Designing a minibinder against UPF0738 protein CWS01_01545

The target was UPF0738 protein CWS01_01545, from Bacillaceae.

Target sequence: MNKKLQIIKAELMEKELILSVDQSIPFDHIKAAGQMLVDSDDISFIYLLETDDQYVYLVIAKEYWSEIKESKELGVPVYISNGSEKIALEQFLEELDYLIQNIEGNGNYGEEMEKAVEAAFIQK

Starting binder sequence: GNYMSLREQKREIISEARKKGMEAKEVMAAVAVFEKTKLFDKIIKVIKKSDGSSFEKKLKEENPELFKIFKEILKSQ

Folding the sequences together gives this model.
């Protein structure tokens, strides 16, 4: 069973971006895996978190891409938070940049995803 | 000997699948096939032979048994 984690809000601060998740989820056995994937069907990126036994998939839905674009432009670190704890998402911007470039050059991701990524991250 | 742990093998599957532009659902299913079968070399070989959306087709051609497991896992996601 794939365990997915949804972002409930994104708050861009002066020196960091905070992606809030459900406050009932403890972070003491979660670490950032430093890898990101593309989900073209849901027009999202998936950042991998790792527990003791399995991956947990952080869904980075399109509605949060504007804050993420700004954090990328400012070069600030990205965290997830459950309200009391936060974890830095290692390699977040590097992985995102790689996938954006790959989406433009590869053509395997479908027109909707390509257009969404272009609009959100590449234009202007 | 053990030159790659199971965790390292999963990371390599994800890394190679990402280089090939595989979708998250396919990558997660490929990792699950590995967890169930432990057939790292066969899975990674098919990934390296694929080009993005061709993984499922290539897996069916190269290893019909693994393809069946892969499809079952995709349906359960």
């Amino acid at each position: 069973m794939n365990k997915k984690l949804q972002i409930i809000k994104a708050e861009l601060m002066e020196k960091e971006l905070i992606l809030s998740v459900d406050q009932s989820i403890p972070f003491d056995h979660i670490k950032a895996a430093g890898q990101m994937l593309v989900d073209s069907d849901d027009i999202s990126f998936i950042y991998l978190l790792e527990t003791d036994d399995q991956y947990v998939y952080l869904v980075i839905a399109k509605e949060y891409w504007s804050e993420i674009k700004e954090s990328k432009e400012l070069g600030v670190p990205v965290y997830i938070s459950n309200g009391s704890e936060k974890i830095a998402l290692e390699q977040f911007l590097e992985e995102l940049d790689y996938l954006i470039q790959n989406i433009e050059g590869n053509g395997n991701y479908g027109e909707e995803m390509e257009k969404a990524v272009e609009a959100a991250f590449i234009q202007k | 000997g053990n030159y790659m742990s199971l965790r390292e093998q999963k990371r390599e599957i994800i890394s190679e699948a990402r280089k090939k532009g595989m979708e998250a659902k396919e990558v997660m299913a490929a990792v699950a096939v590995f967890e169930k079968t432990k057939l790292f070399d066969k899975i990674i070989k098919v990934i390296k032979k694929s080009d993005g959306s061709s993984f499922e087709k290539k897996l069916k051609e190269e290893n019909p048994e693994l393809f069946k497991i892969f499809k079952e896992i995709l349906k359960s996601q």

All structures and binding changes described here were computational predictions, and none was confirmed by measurement.

1. The first candidate made the edits K19→V/Q77→E in the starting binder, the initial baseline. K19, in helix 1, grazed target Y98, and terminal Q77 grazed target N2. Predicted affinity was about the same, so neither edit was kept. V19 had no lasting contact and E77 only brushed target M1 and K4, suggesting that both positions were peripheral.

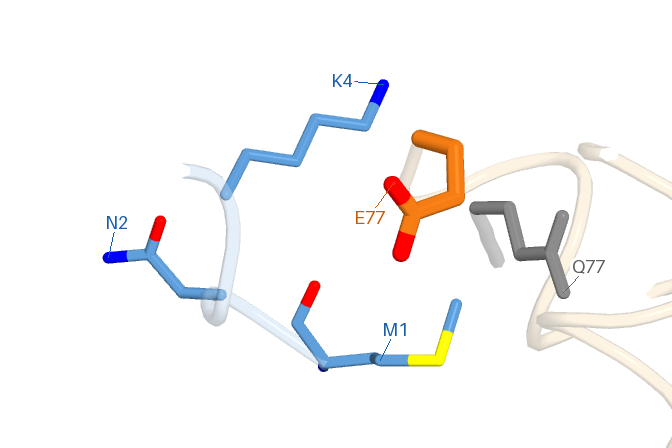
Q77→E, with the old side chain in gray, the new one in orange, and target M1, N2 and K4 in blue. Only one of the repeated predictions is pictured each time, with dashes for its possible hydrogen bonds; only those that persist from model to model count as bonds in the text.

2. R7→L/V27→S replaced a helix 1 arginine, which formed a salt bridge with target E50 and a hydrogen bond to the target D52 backbone, and a helix 2 valine resting on target L37. The predicted effect was neutral, and the baseline stood. L7 still lay against target E50, while S27 scarcely reached target L37. The arginine's polar bonds therefore seemed dispensable.

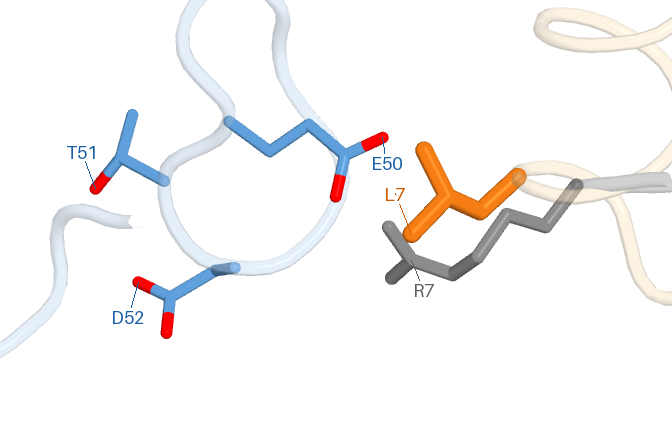
R7→L beside target E50, T51 and D52.

3. K19→A trimmed the lysine that grazed target Y98. Computed binding hardly changed, and the edit was dropped. Alanine made the same faint contact, so the long, charged side chain probably contributed little.

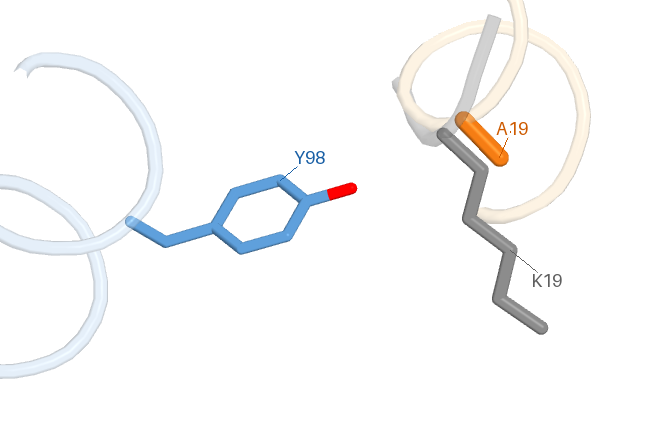
K19→A beside target Y98.

4. M28→R changed a helix 2 methionine lying against target Y57. It was predicted to weaken binding greatly and was discarded. The candidate could not be placed reliably on the target, leaving its contacts unknown. A charged group may have been a poor fit where a flexible, nonpolar chain had covered an aromatic ring.

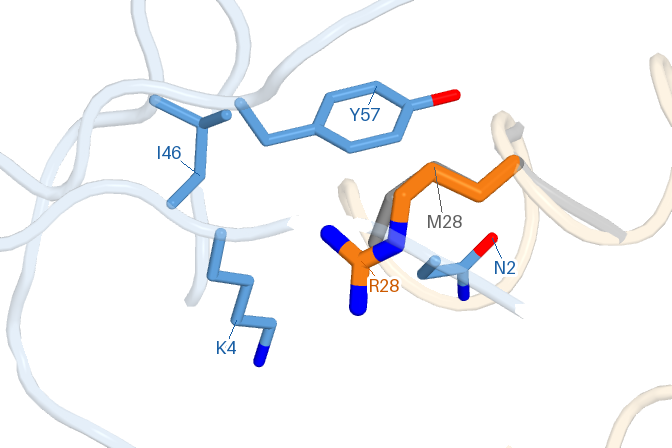
M28→R overlaid on the baseline pose, with target N2, K4, I46 and Y57.

5. A24→N altered a helix 2 alanine that nestled among target L37, D39 and I46, its backbone hydrogen-bonded to that of target V38. The edit was computed to be unfavorable, and alanine stayed. No dependable binding geometry emerged. One possible cost was burying a polar amide beside hydrophobic side chains.

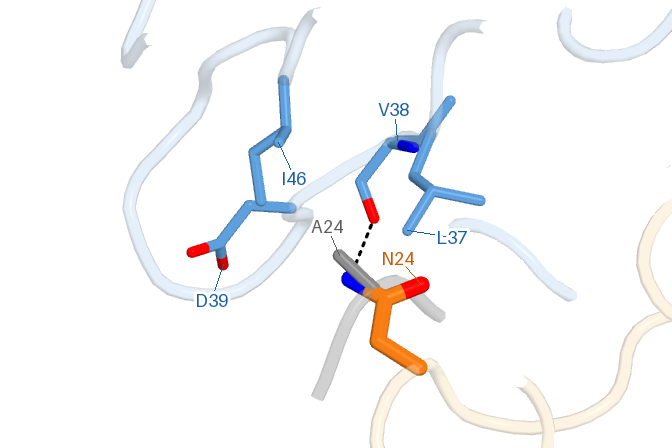
A24→N with target L37, V38, D39 and I46.

6. E23→D shortened an acidic residue in the loop between helices 1 and 2. Glutamate had leaned on target S40 and hydrogen-bonded to its side chain and backbone, near the like charge of target D39. Predicted affinity increased greatly, and this became the baseline. D23 kept those bonds and the nearby charge. Binder R11 and R18 gained hydrogen bonds involving the backbone with target Q35 and N102, respectively, although R11 lost its salt bridge to target E50 and binder I14 and A24 lost some packing. The shorter side chain may have let the whole binder settle differently.

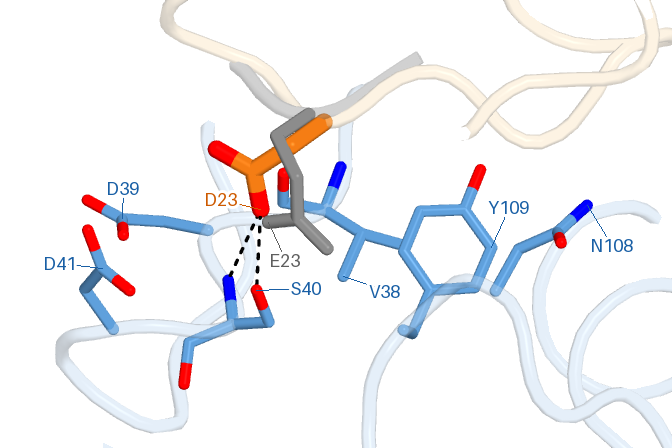
E23→D with target V38, D39, S40, D41, N108 and Y109.

7. V27→T/S53→K changed the valine on target L37 and a loop serine that skimmed target N108. The candidate came out ahead in the prediction, and both edits were carried forward. T27 preserved the contact with target L37, while K53 lay along target N108 and hydrogen-bonded to the target G107 backbone. Lysine's reach might have helped, but neither edit was tested alone.

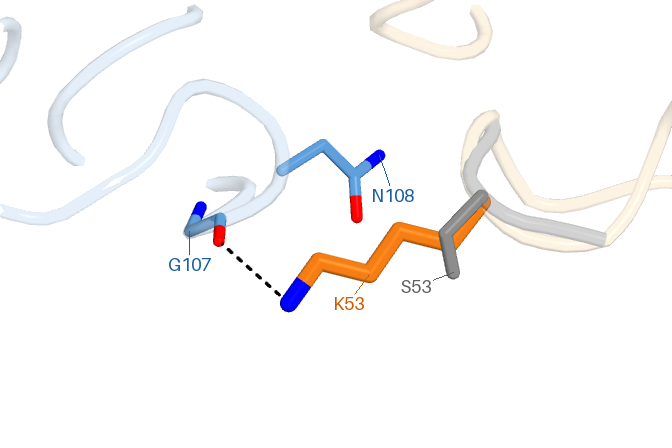
S53→K beside target G107 and N108.

8. K53→E reversed the charge of the residue touching target G107 and N108. Predicted binding was essentially unchanged, and lysine remained. E53 made no persistent contact, which cast doubt on the lysine's contacts as the explanation for the preceding gain.

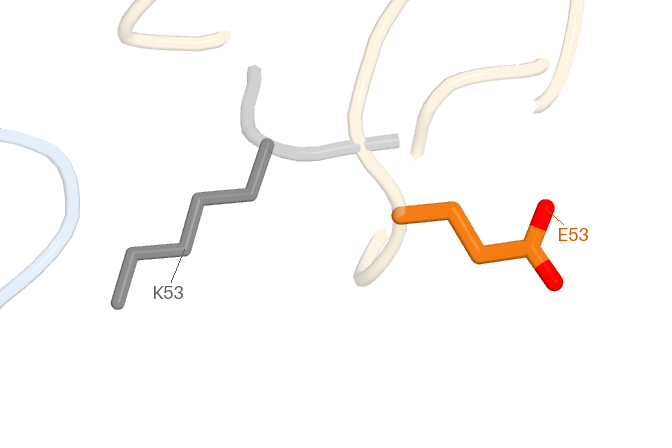
K53→E with the old binder overlaid on the new pose and no target residue near enough to draw.

9. M28→V/D51→H replaced the methionine, by now resting against target L37, L48, Y55 and Y57, and a loop aspartate that grazed target N108. The predicted effect was strongly negative, and the pair was rejected. V28 retained only target Y57, and H51 still grazed target N108. Backbone hydrogen bonds at binder R11, R18 and K20 disappeared, though binder K53 gained a salt bridge to target D41. Valine was plausibly too short to span the hydrophobic patch, but histidine could have contributed too.

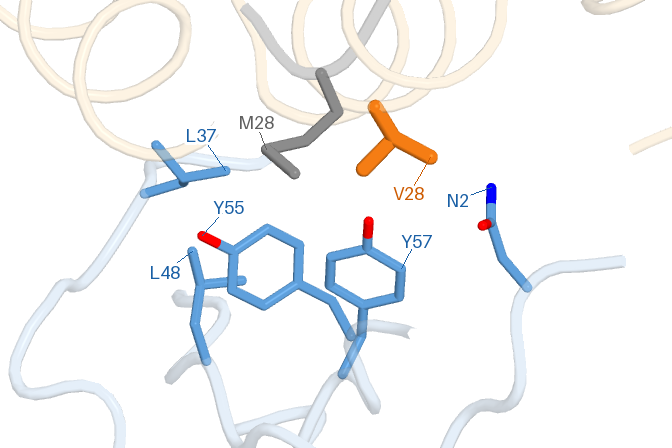
M28→V with target N2, L37, L48, Y55 and Y57.

10. K53→Y put an aromatic ring in place of the lysine contacting target G107 and N108. The candidate came out about level in the prediction and was not adopted. Y53 lay against target N108 and hydrogen-bonded to its backbone, while binder R18 reached target L99. Position 53 appeared to accept very different chemistries.

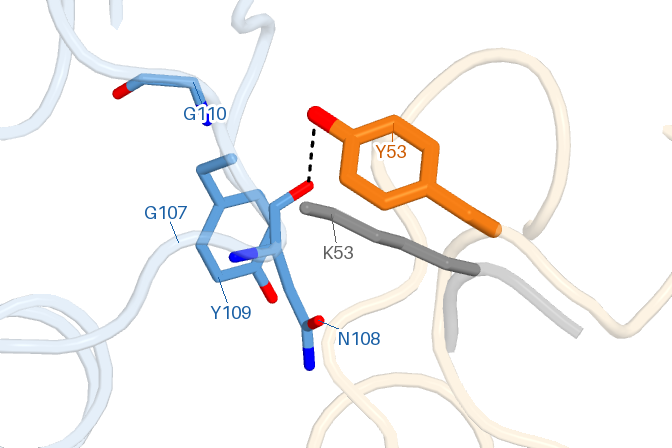
K53→Y with target G107, N108, Y109 and G110.

11. G21→I added a branched side chain to the loop after helix 1, where glycine lightly touched target N102, N106, N108 and Y109. Predicted affinity decreased sharply, so glycine stayed. I21 pressed against target N102, N108 and Y109, but the backbone hydrogen bonds linking them to binder R18, K20 and M22 were lost. Added bulk or reduced flexibility probably displaced the loop, at a cost that the new packing could not repay.

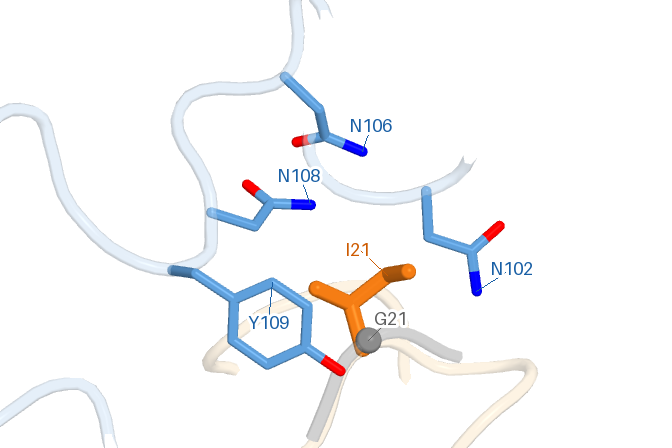
G21→I among target N102, N106, N108 and Y109.

12. S15→R/D23→N changed a helix 1 serine that brushed target Q35 and the aspartate that hydrogen-bonded to target S40, touched target Y109 and sat near target D39. The computed effect was neutral, leaving the baseline in place. R15 still only brushed target Q35, while N23 bonded to the target S40 backbone without the like-charge pairing. Length may have mattered more than charge at position 23, though the paired edit made this uncertain.

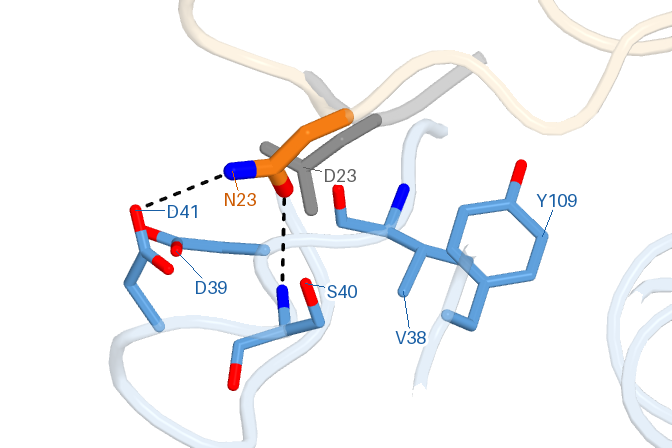
D23→N with target V38, D39, S40, D41 and Y109.

13. M22→N/D51→E altered two loop residues: M22 shared a backbone hydrogen bond with target Y109, and D51 skimmed target N108. Predicted affinity held roughly steady, and neither edit was retained. N22 kept the bond, which presumably needed no particular side chain, and E51 had no stable contact. Among other shifts, binder K53 gained a hydrogen bond to target S40 and binder K20 lost its bond to target N108.

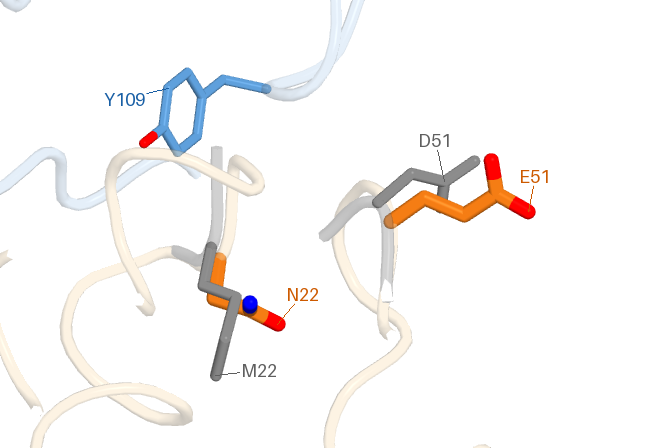
M22→N/D51→E with target Y109.

14. M28→S/V31→L exchanged the methionine covering target L37, L48, Y55 and Y57, and a helix 2 valine just reaching target Y55. The candidate came out behind in the prediction and was set aside. S28 touched target Y57 and hydrogen-bonded to it and to target N2, while L31 rested on target Y55. These contacts apparently did not replace methionine's broad nonpolar coverage, a reading consistent with the other edits at position 28.

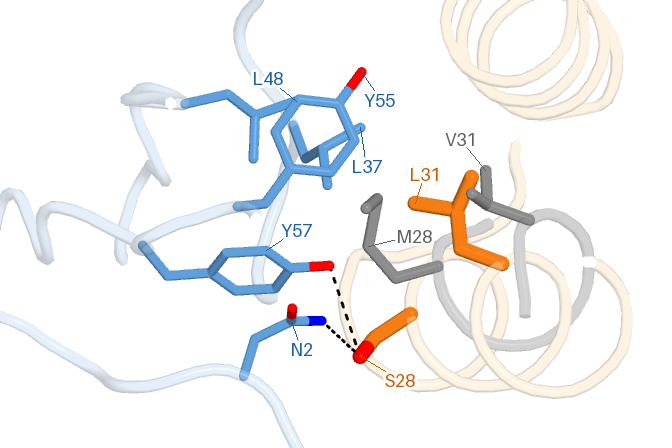
M28→S/V31→L with target N2, L37, L48, Y55 and Y57.

15. R18→Q replaced a helix 1 arginine that lay against target L37 and Y98, formed a salt bridge with target E95, and had hydrogen bonds with target M36 and N102. The edit was predicted to strengthen binding and joined the baseline. Q18 kept those hydrogen bonds and formed another with target E95, although its nonpolar contacts lapsed and binder M28 left target L48. The contacts alone did not explain the gain; a smaller, neutral amide may have been less costly to bury.

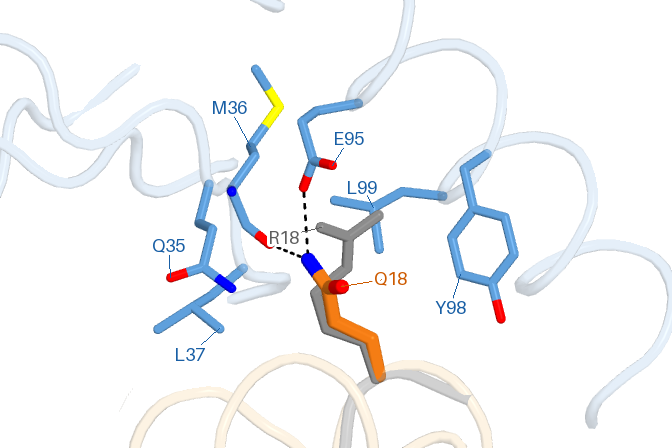
R18→Q with target Q35, M36, L37, E95, Y98 and L99.

16. A24→V enlarged the alanine that touched target L37 and D39 and paired with the target V38 backbone. Computed binding was much the same, and alanine was retained. V24 kept these contacts and added packing against target V38, I46 and Y57. Binder I14 and Q18 also gained packing, but binder G21 and D23 lost hydrogen bonds to target Y109 and the target S40 backbone. The gains and losses may have cancelled.

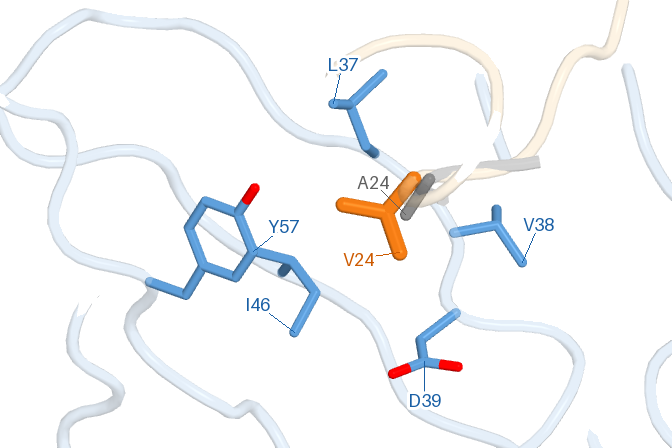
A24→V with target L37, V38, D39, I46 and Y57.

The best design overall was candidate 15, carrying R18→Q/E23→D/V27→T/S53→K. It came out far ahead of the start in the prediction, with a confidently modelled interface.

Final binder sequence: GNYMSLREQKREIISEAQKKGMDAKETMAAVAVFEKTKLFDKIIKVIKKSDGKSFEKKLKEENPELFKIFKEILKSQ

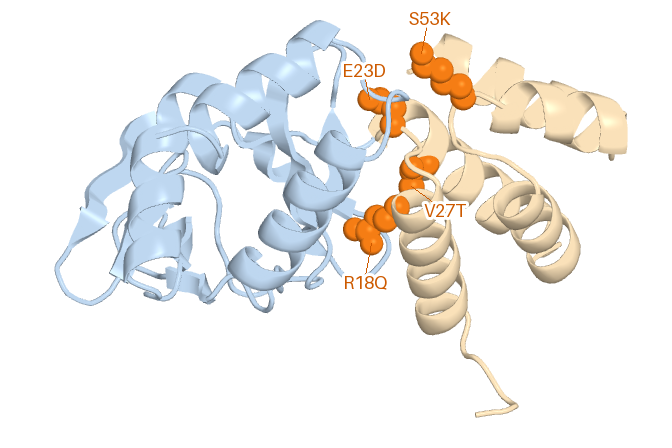
The final complex, with the target in pale blue, the binder in pale orange and the side chains that differ from the start as orange spheres.

The predictions favored a binder that covered the target's strand residues L37, Y55 and Y57 with helix 2. Methionine, long and nonpolar, suited binder position 28, and compact, nonpolar alanine or valine suited position 24. Threonine served at 27, although its benefit was never separated from that of S53→K.

Around this patch, the predictions favored a close, hydrogen-bonded fit: glutamine at binder position 18 toward target M36, E95 and N102, glycine at 21 beside target Y109, and a short polar residue such as aspartate at 23 toward target S40. Binder R11 and I14 rested on target Q35 but were never edited, while binder positions 19 and 53 tolerated variety. The changes to avoid, as computed, were bulk at 21, a polar amide at 24, arginine at 28 and, judging from paired edits, shorter side chains at 28.